Reading a nanobody's grip on an HPr domain, one substitution at a time

An arginine stands out on this target. It sits on an exposed strand, its side chain is long and positively charged, and two acidic side chains of the starting nanobody reach it at once. Around it lie a lysine, a few greasy residues, and some small polar ones, and each asks for something different from a binder.

The target is an HPr domain-containing protein from Pseudomonadota. HPr proteins are best known as phosphate carriers in bacterial sugar uptake. The binder is a nanobody, which meets its target mainly through three loops, CDR1, CDR2 and CDR3. Every structure and every outcome here is computed; nobody has measured binding in the lab. Residues are numbered sequentially along each chain.

Target: MDKTKQSSTKIIRESVEIANRKGLHARAAAQFVKEASKFKANIHVQCRDRRVPATSIMGLMMLTAGLGTVIQIEATGLEALEAIQSLKNLVLNKFSEE

Starting nanobody: QVQLQESGGGLVQPGGSLRLSCAASGRTFYLHAMGWFRQAPGKGREFVASIDYNGSETDYTDSVKGRFTISRDNAKNTMYLQMNNLKPEDTATYYCARLRYYTDDTGPGDVDHWGQGTQVTVSS

The arginine is Arg13 of the target, and the nanobody's Asp52 and Glu57 both form salt bridges with it. Each mutant below is compared with the running best, which at first is the starting design.

Q: Is the predicted effect of L31R on affinity positive, negative, or null?

A: Negative, and by a large margin. Leu31 is in CDR1, where it rests against the target's Val70. With Arg31 the model finds no dependable placement, so no new contact can be read. A likely reason is that a charged side chain is a poor partner for greasy Val70. The starting design remains the running best.

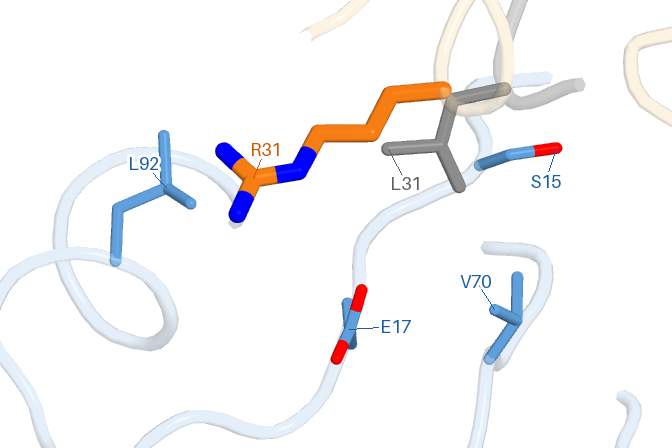
L31R, with the old side chain in gray, the new one in orange, and the target's Ser15, Glu17, Val70 and Leu92 in blue. Only one of the repeated predictions is pictured each time, with dashes for its possible hydrogen bonds; only those that persist from model to model count as bonds in the text.

Q: In terms of predicted binding, is the Y30V, G107N variant an improvement or a regression over the running best?

A: A regression, and a large one. Tyr30, in CDR1, hydrogen-bonds to the target's Glu17 and lies against Val70. Gly107, in CDR3, has no steady contact. The mutant's pose is too uncertain to interpret. Valine cannot make a side-chain hydrogen bond, which may contribute, but the two substitutions arrive together and the blame cannot be divided. The start is kept.

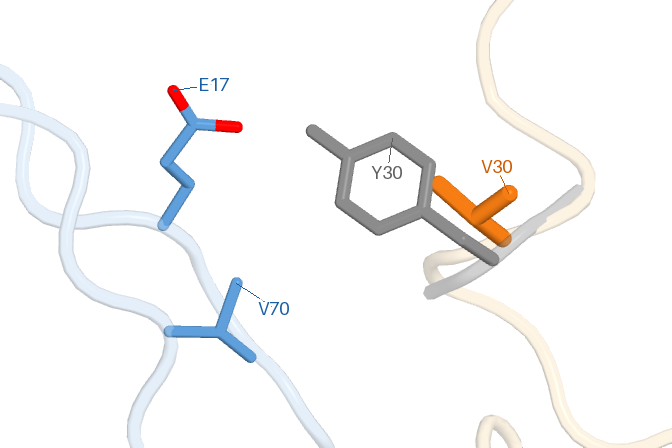
Y30V, with the target's Glu17 and Val70.

Q: If I introduce Y101Q, does predicted binding go down?

A: Yes, it drops a long way. Tyr101 in CDR3 touches three target residues: Ile12, Glu14 and Leu81. Gln101 leaves the model without a trustworthy pose. Glutamine is polar and lacks an aromatic ring, so it probably covers Ile12 and Leu81 less well. The running best does not change.

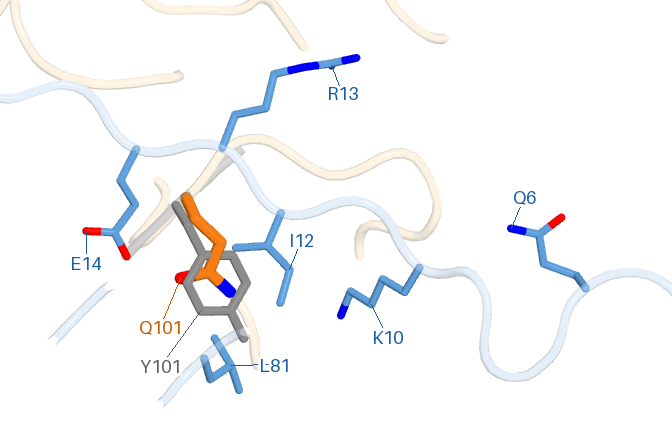
Y101Q, with the target's Gln6, Lys10, Ile12, Arg13, Glu14 and Leu81.

Q: Is the predicted effect of Y102A on affinity positive, negative, or null?

A: Null, or close to it. Tyr102, next along CDR3, is held to the target's Arg13 by a hydrogen bond between the two backbones. Ala102 keeps that bond and also rests against Arg13. Elsewhere, Glu57 loses its salt bridge with Arg13 and Asp105 loses its contact with Lys10. A backbone bond does not depend directly on the side chain, which may be why so little changes. With no gain, the start stays in place.

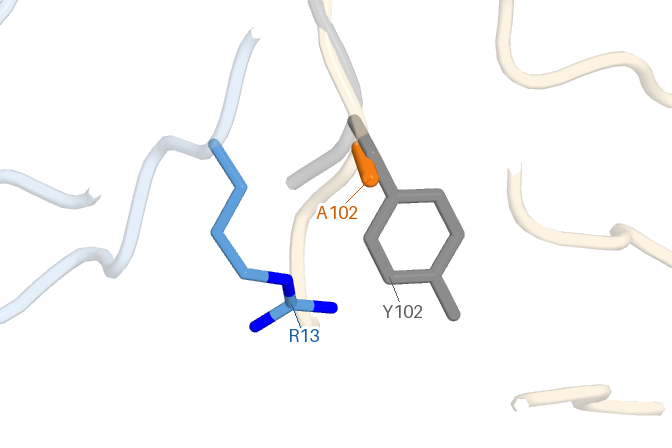
Y102A, with the target's Arg13.

Q: In terms of predicted binding, is the Y53S variant an improvement or a regression over the running best?

A: An improvement. Tyr53 in CDR2 lies against the target's Ser15, while Ser53 hydrogen-bonds to it. The gain comes even though Asp52 loses its salt bridge with Arg13 in this model. A small polar side chain plausibly suits a small polar neighbor better than a bulky ring does. Y53S is carried forward as the new running best.

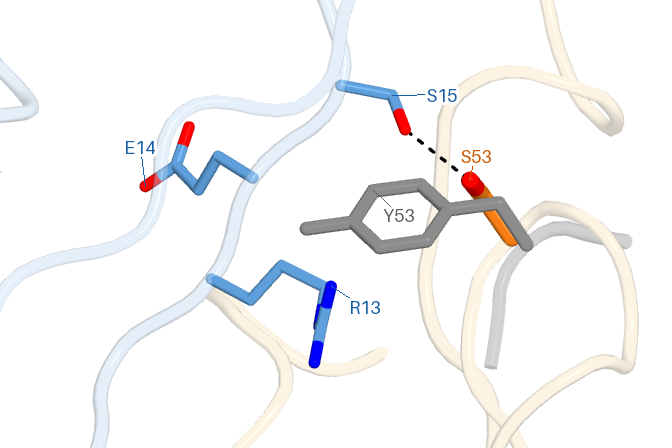
Y53S, with the target's Arg13, Glu14 and Ser15.

Q: If I introduce L31T, does predicted binding go down?

A: Yes, and sharply. In the running best, Leu31 touches the target's Ser15, Val16 and Val70. Thr31 only grazes Ser15. Threonine is smaller and more polar than leucine, so it probably gives up greasy contact with the two valines. The Y53S design remains the running best.

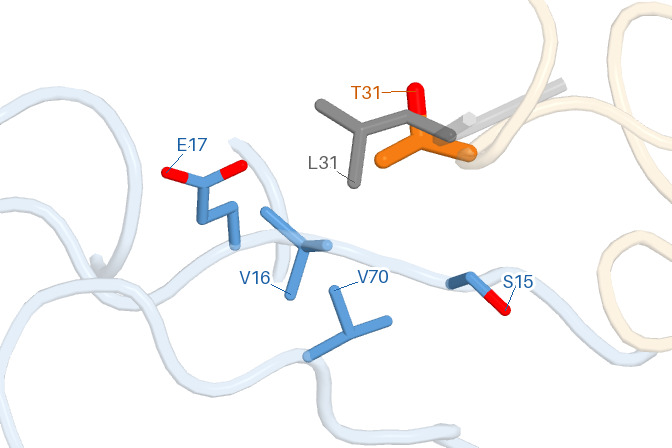
L31T, with the target's Ser15, Val16, Glu17 and Val70.

Q: Is the predicted effect of T103D on affinity positive, negative, or null?

A: Strongly negative. Thr103 in CDR3 lies against the target's Lys10, and its side chain hydrogen-bonds to the backbone of Ile11. Asp103 yields no reliable pose. The contacts do not explain this well: aspartate is similar in size, and its negative charge might be expected to suit Lys10. The running best is unchanged.

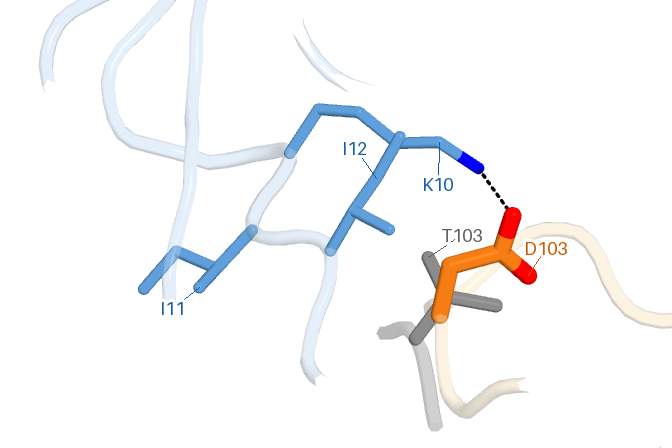
T103D, with the target's Lys10, Ile11 and Ile12.

Q: In terms of predicted binding, is the T103Y variant an improvement or a regression over the running best?

A: A regression, again a large one. The same two contacts are at stake, with Lys10 and with the backbone of Ile11, and the model cannot place Tyr103 with confidence. Tyrosine also carries a hydroxyl, but it is far larger than threonine, so crowding is a reasonable guess. The mutant is dropped.

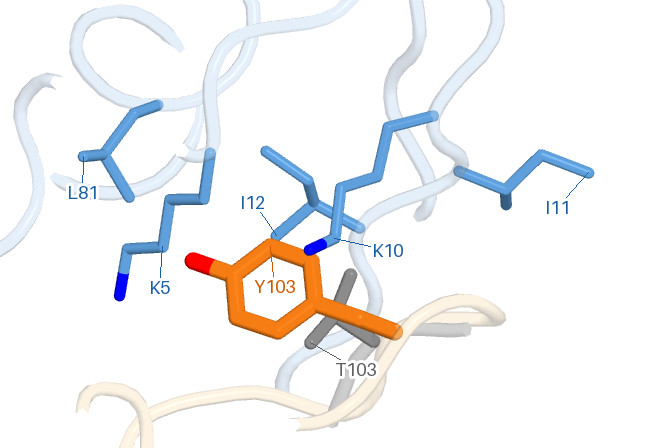
T103Y, with the target's Lys5, Lys10, Ile11, Ile12 and Leu81.

Q: If I introduce Y30N and D52L, does predicted binding go down?

A: Yes, by a wide margin. Tyr30 bonds to the target's Glu17 and leans on Val70, while Asp52 in CDR2 has only a slight contact with Arg13 in the running best. Neither new side chain has a pose worth reading. Losing an aromatic ring and losing a negative charge could each hurt, but this pair cannot say which matters more. Neither substitution is kept.

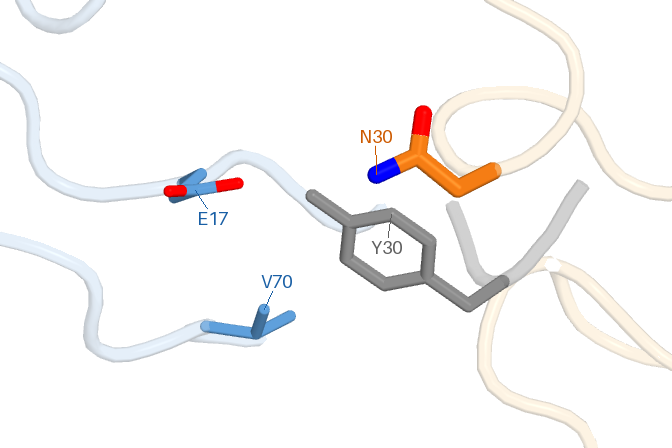
Y30N, with the target's Glu17 and Val70.

Q: Is the predicted effect of D110N on affinity positive, negative, or null?

A: Negative. Asp110, late in CDR3, forms a salt bridge with the target's Lys10, and Asn110 has no steady contact. Asp104 also lets go of Ile11, although Asp52 regains its salt bridge with Arg13. Asparagine has no charge to offer a lysine, which probably accounts for the lost salt bridge. The running best still carries Y53S alone.

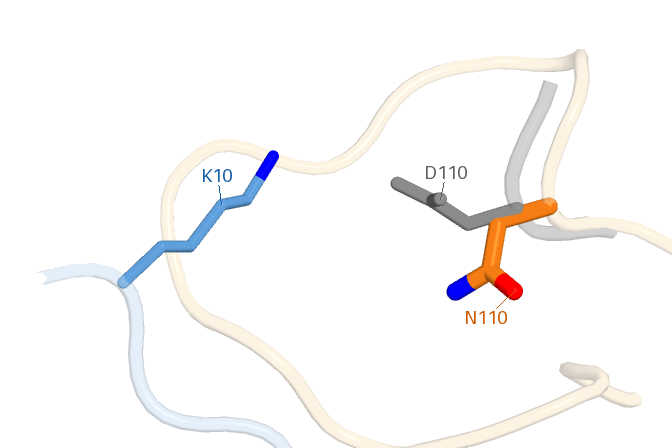
D110N, with the target's Lys10.

Q: In terms of predicted binding, is the L31Y variant an improvement or a regression over the running best?

A: A regression, and a large one. Leu31 has its contacts with Ser15, Val16 and Val70 of the target, whereas the pose for Tyr31 cannot be trusted. Tyrosine is bulkier than leucine and ends in a polar group, so it may fit poorly beside the valines. Leucine stays.

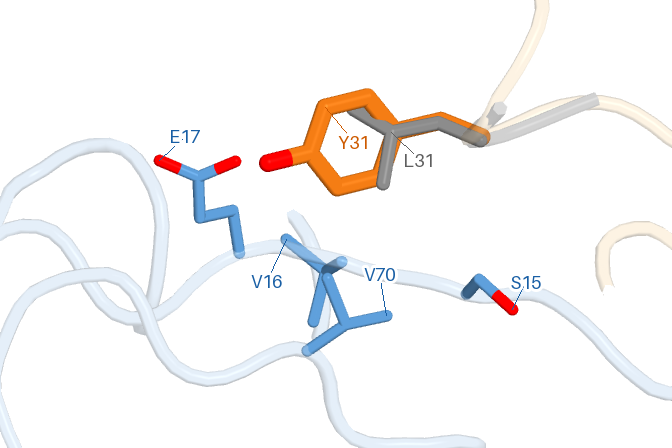
L31Y, laid onto the earlier design's pose, with the target's Ser15, Val16, Glu17 and Val70.

Q: If I introduce E57D, does predicted binding go down?

A: No, it goes up. In the running best, Glu57 in CDR2 makes only a glancing contact with the target's Arg13. Asp57 forms a salt bridge with it, and Asp52 regains its own. The charge is the same and the side chain is shorter, so the gain may be a matter of fit. E57D joins Y53S in the new running best.

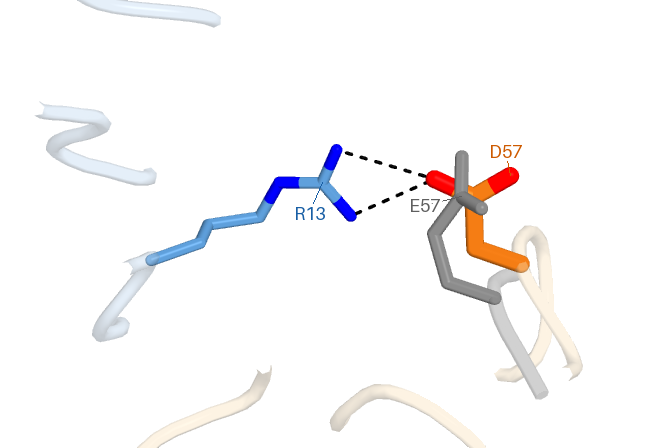
E57D, with the target's Arg13.

Q: Is the predicted effect of S53F on affinity positive, negative, or null?

A: Negative, and heavily so. Ser53 hydrogen-bonds to the target's Ser15. Phe53 instead lies against Ser15 and Gln72, and Leu31 loses its touch on Ser15. Phenylalanine is large and cannot make a side-chain hydrogen bond, so it likely suits these polar neighbors poorly. Serine is retained at 53.

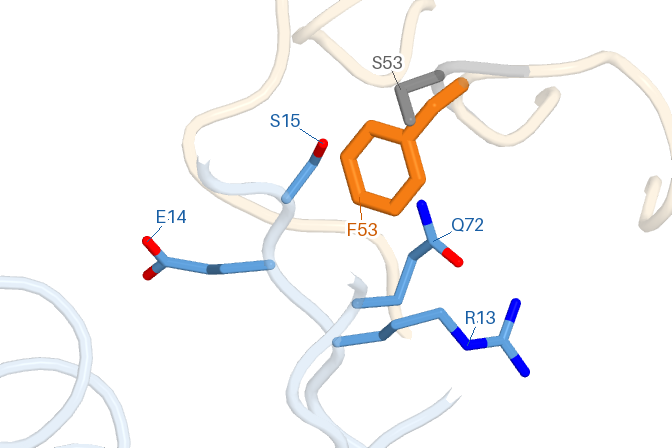
S53F, with the target's Arg13, Glu14, Ser15 and Gln72.

Q: In terms of predicted binding, is the R100K, D104N variant an improvement or a regression over the running best?

A: An improvement. Both positions are in CDR3. Residue 100 only brushes the target's Glu14, as arginine or as lysine. Asp104 bonds through its side chain to the backbone of Ile11; Asn104 bonds to the backbones of both Thr9 and Ile11, and touches Lys10 as well. In exchange, Thr103 loses its contact with Lys10, and Asp110 its salt bridge there. The new contacts are at 104, but the pair is tested together, so the credit is shared. Both substitutions are carried forward with Y53S and E57D.

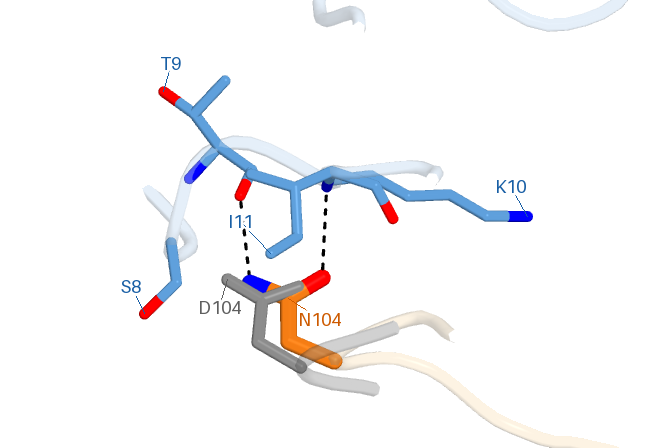
D104N, with the target's Ser8, Thr9, Lys10 and Ile11.

Q: If I introduce L31W and Y102N, does predicted binding go down?

A: Yes, it falls far. Leu31 rests on the target's Val70, and Tyr102 touches Arg13 while sharing a backbone-to-backbone hydrogen bond with it. The model settles on no clear pose for either replacement. Tryptophan is much larger than leucine and may not fit, but the pair does not isolate its effect. The running best holds.

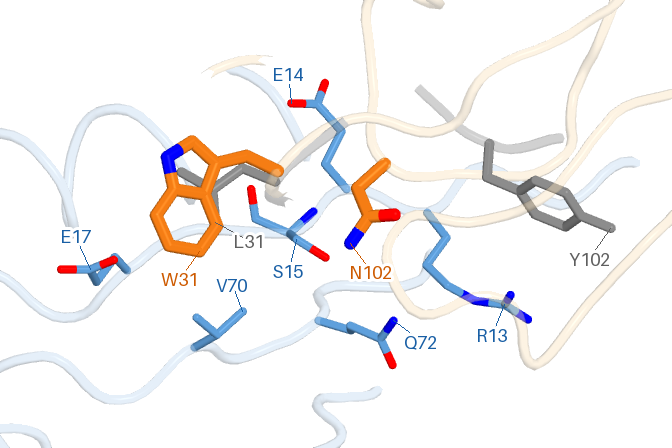
L31W and Y102N, laid onto the earlier design's pose, with the target's Arg13, Glu14, Ser15, Glu17, Val70 and Gln72.

Q: Is the predicted effect of T103P on affinity positive, negative, or null?

A: Negative, by a large margin. In the running best, Thr103 keeps its side-chain hydrogen bond to the backbone of the target's Ile11. Pro103 gives no dependable pose. Proline's side chain cannot make such a bond, which is one probable cause. Threonine remains.

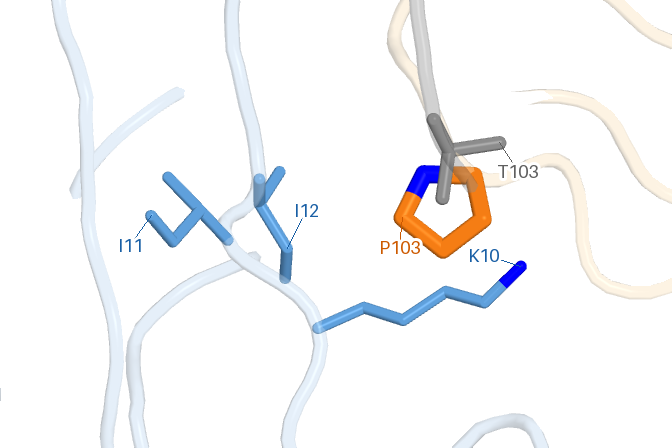
T103P, with the target's Lys10, Ile11 and Ile12.

Q: In terms of predicted binding, is the D52I variant an improvement or a regression over the running best?

A: A regression, and a steep one. Asp52 forms a salt bridge with the target's Arg13. Ile52 still touches that arginine, but it has no charge to pair with it. Losing that attraction is the likely reason. Aspartate stays at 52.

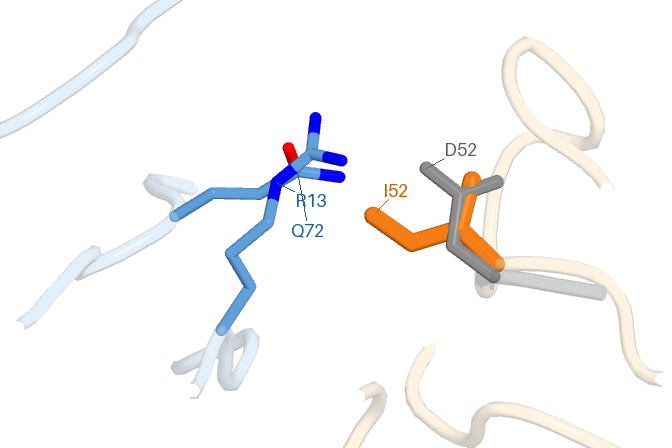
D52I, with the target's Arg13 and Gln72.

Q: If I introduce Y102L, does predicted binding go down?

A: Yes, it drops, though less drastically than with many of the mutants above. Leu102 keeps the backbone hydrogen bond and the contact with the target's Arg13, and adds one with Met1. Tyr30 now touches Glu17, Asp57 bonds to the backbone of Met1, and the backbone of Thr58 bonds to Lys3. Only Asp105's contact with Lys10 disappears. On this tally the contacts do not explain the result. Tyrosine is kept.

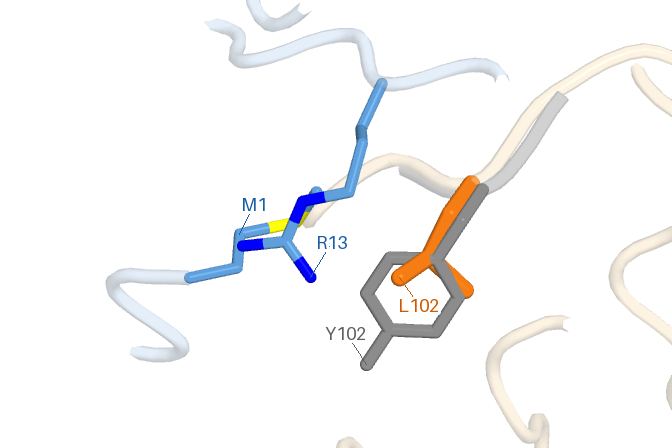
Y102L, with the target's Met1 and Arg13.

Q: Is the predicted effect of K100H on affinity positive, negative, or null?

A: Negative, and strongly. Lys100 and His100 both make only a faint contact with the target's Glu14, yet the whole pose shifts. Histidine is less reliably charged than lysine, which may matter beside a glutamate, but so slight a contact does not account for so large a loss. The running best is unchanged.

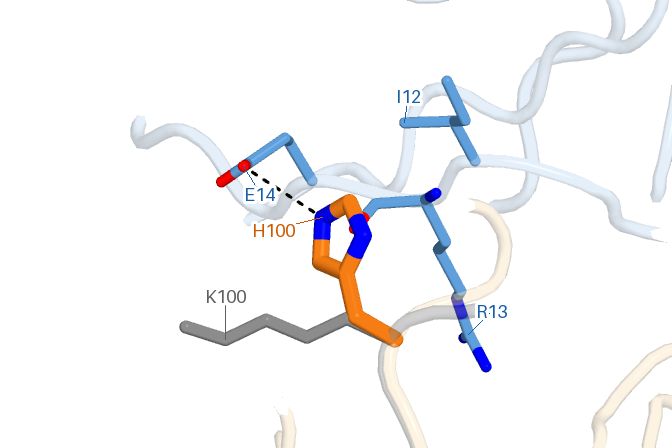
K100H, with the old binder laid onto the new pose and the target's Ile12, Arg13 and Glu14.

The best design overall is therefore the one carrying Y53S, E57D, R100K and D104N. It is predicted to bind far better than the start, and the model is confident of its interface.

Final nanobody: QVQLQESGGGLVQPGGSLRLSCAASGRTFYLHAMGWFRQAPGKGREFVASIDSNGSDTDYTDSVKGRFTISRDNAKNTMYLQMNNLKPEDTATYYCARLKYYTNDTGPGDVDHWGQGTQVTVSS

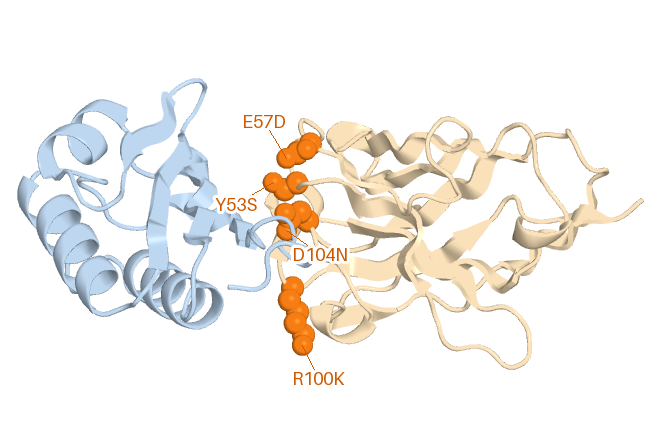
The whole final complex, with the target in pale blue, the binder in pale orange, and the side chains changed by Y53S, E57D, R100K and D104N as orange spheres.

What does this target want from a binder? The predictions favor negative charge facing Arg13. Asp52 and Asp57 both pair with it in the final design; aspartate outscores glutamate at 57, and an uncharged isoleucine at 52 is costly. Beside Val70, they favor leucine at 31. Arginine, threonine and tyrosine all fare far worse there, and tryptophan does too, though only alongside a second substitution.

Near Ser15, a small polar side chain is favored at 53: serine beats tyrosine, and phenylalanine is a poor replacement for it. Over Ile12, Glu14 and Leu81, tyrosine is favored at 101, though glutamine is the only alternative tried. Along the Lys10 and Ile11 stretch, threonine is favored at 103, where aspartate, tyrosine and proline all fail in the model. Asparagine at 104 looks promising for its bonds to the target's backbone, but it arrives together with R100K.

Other positions call for more caution. Tyr30 is changed only in pairs, so its own worth is unproven. At 102, alanine is tolerated in the starting design, while leucine costs something in a later one. At 100, lysine is preferred to histidine for reasons the contacts do not show. D110N hurts in an earlier design, yet a later gain comes despite the loss of Asp110's salt bridge, so its importance may depend on its surroundings.

In short, the predictions favor acids for Arg13, leucine for Val70, an aromatic ring over Ile12 and Leu81, and small polar groups near Ser15 and the backbone of Ile11. They advise against bulk at 53, uncharged side chains at 52, and any of the replacements tried at 31 or 103.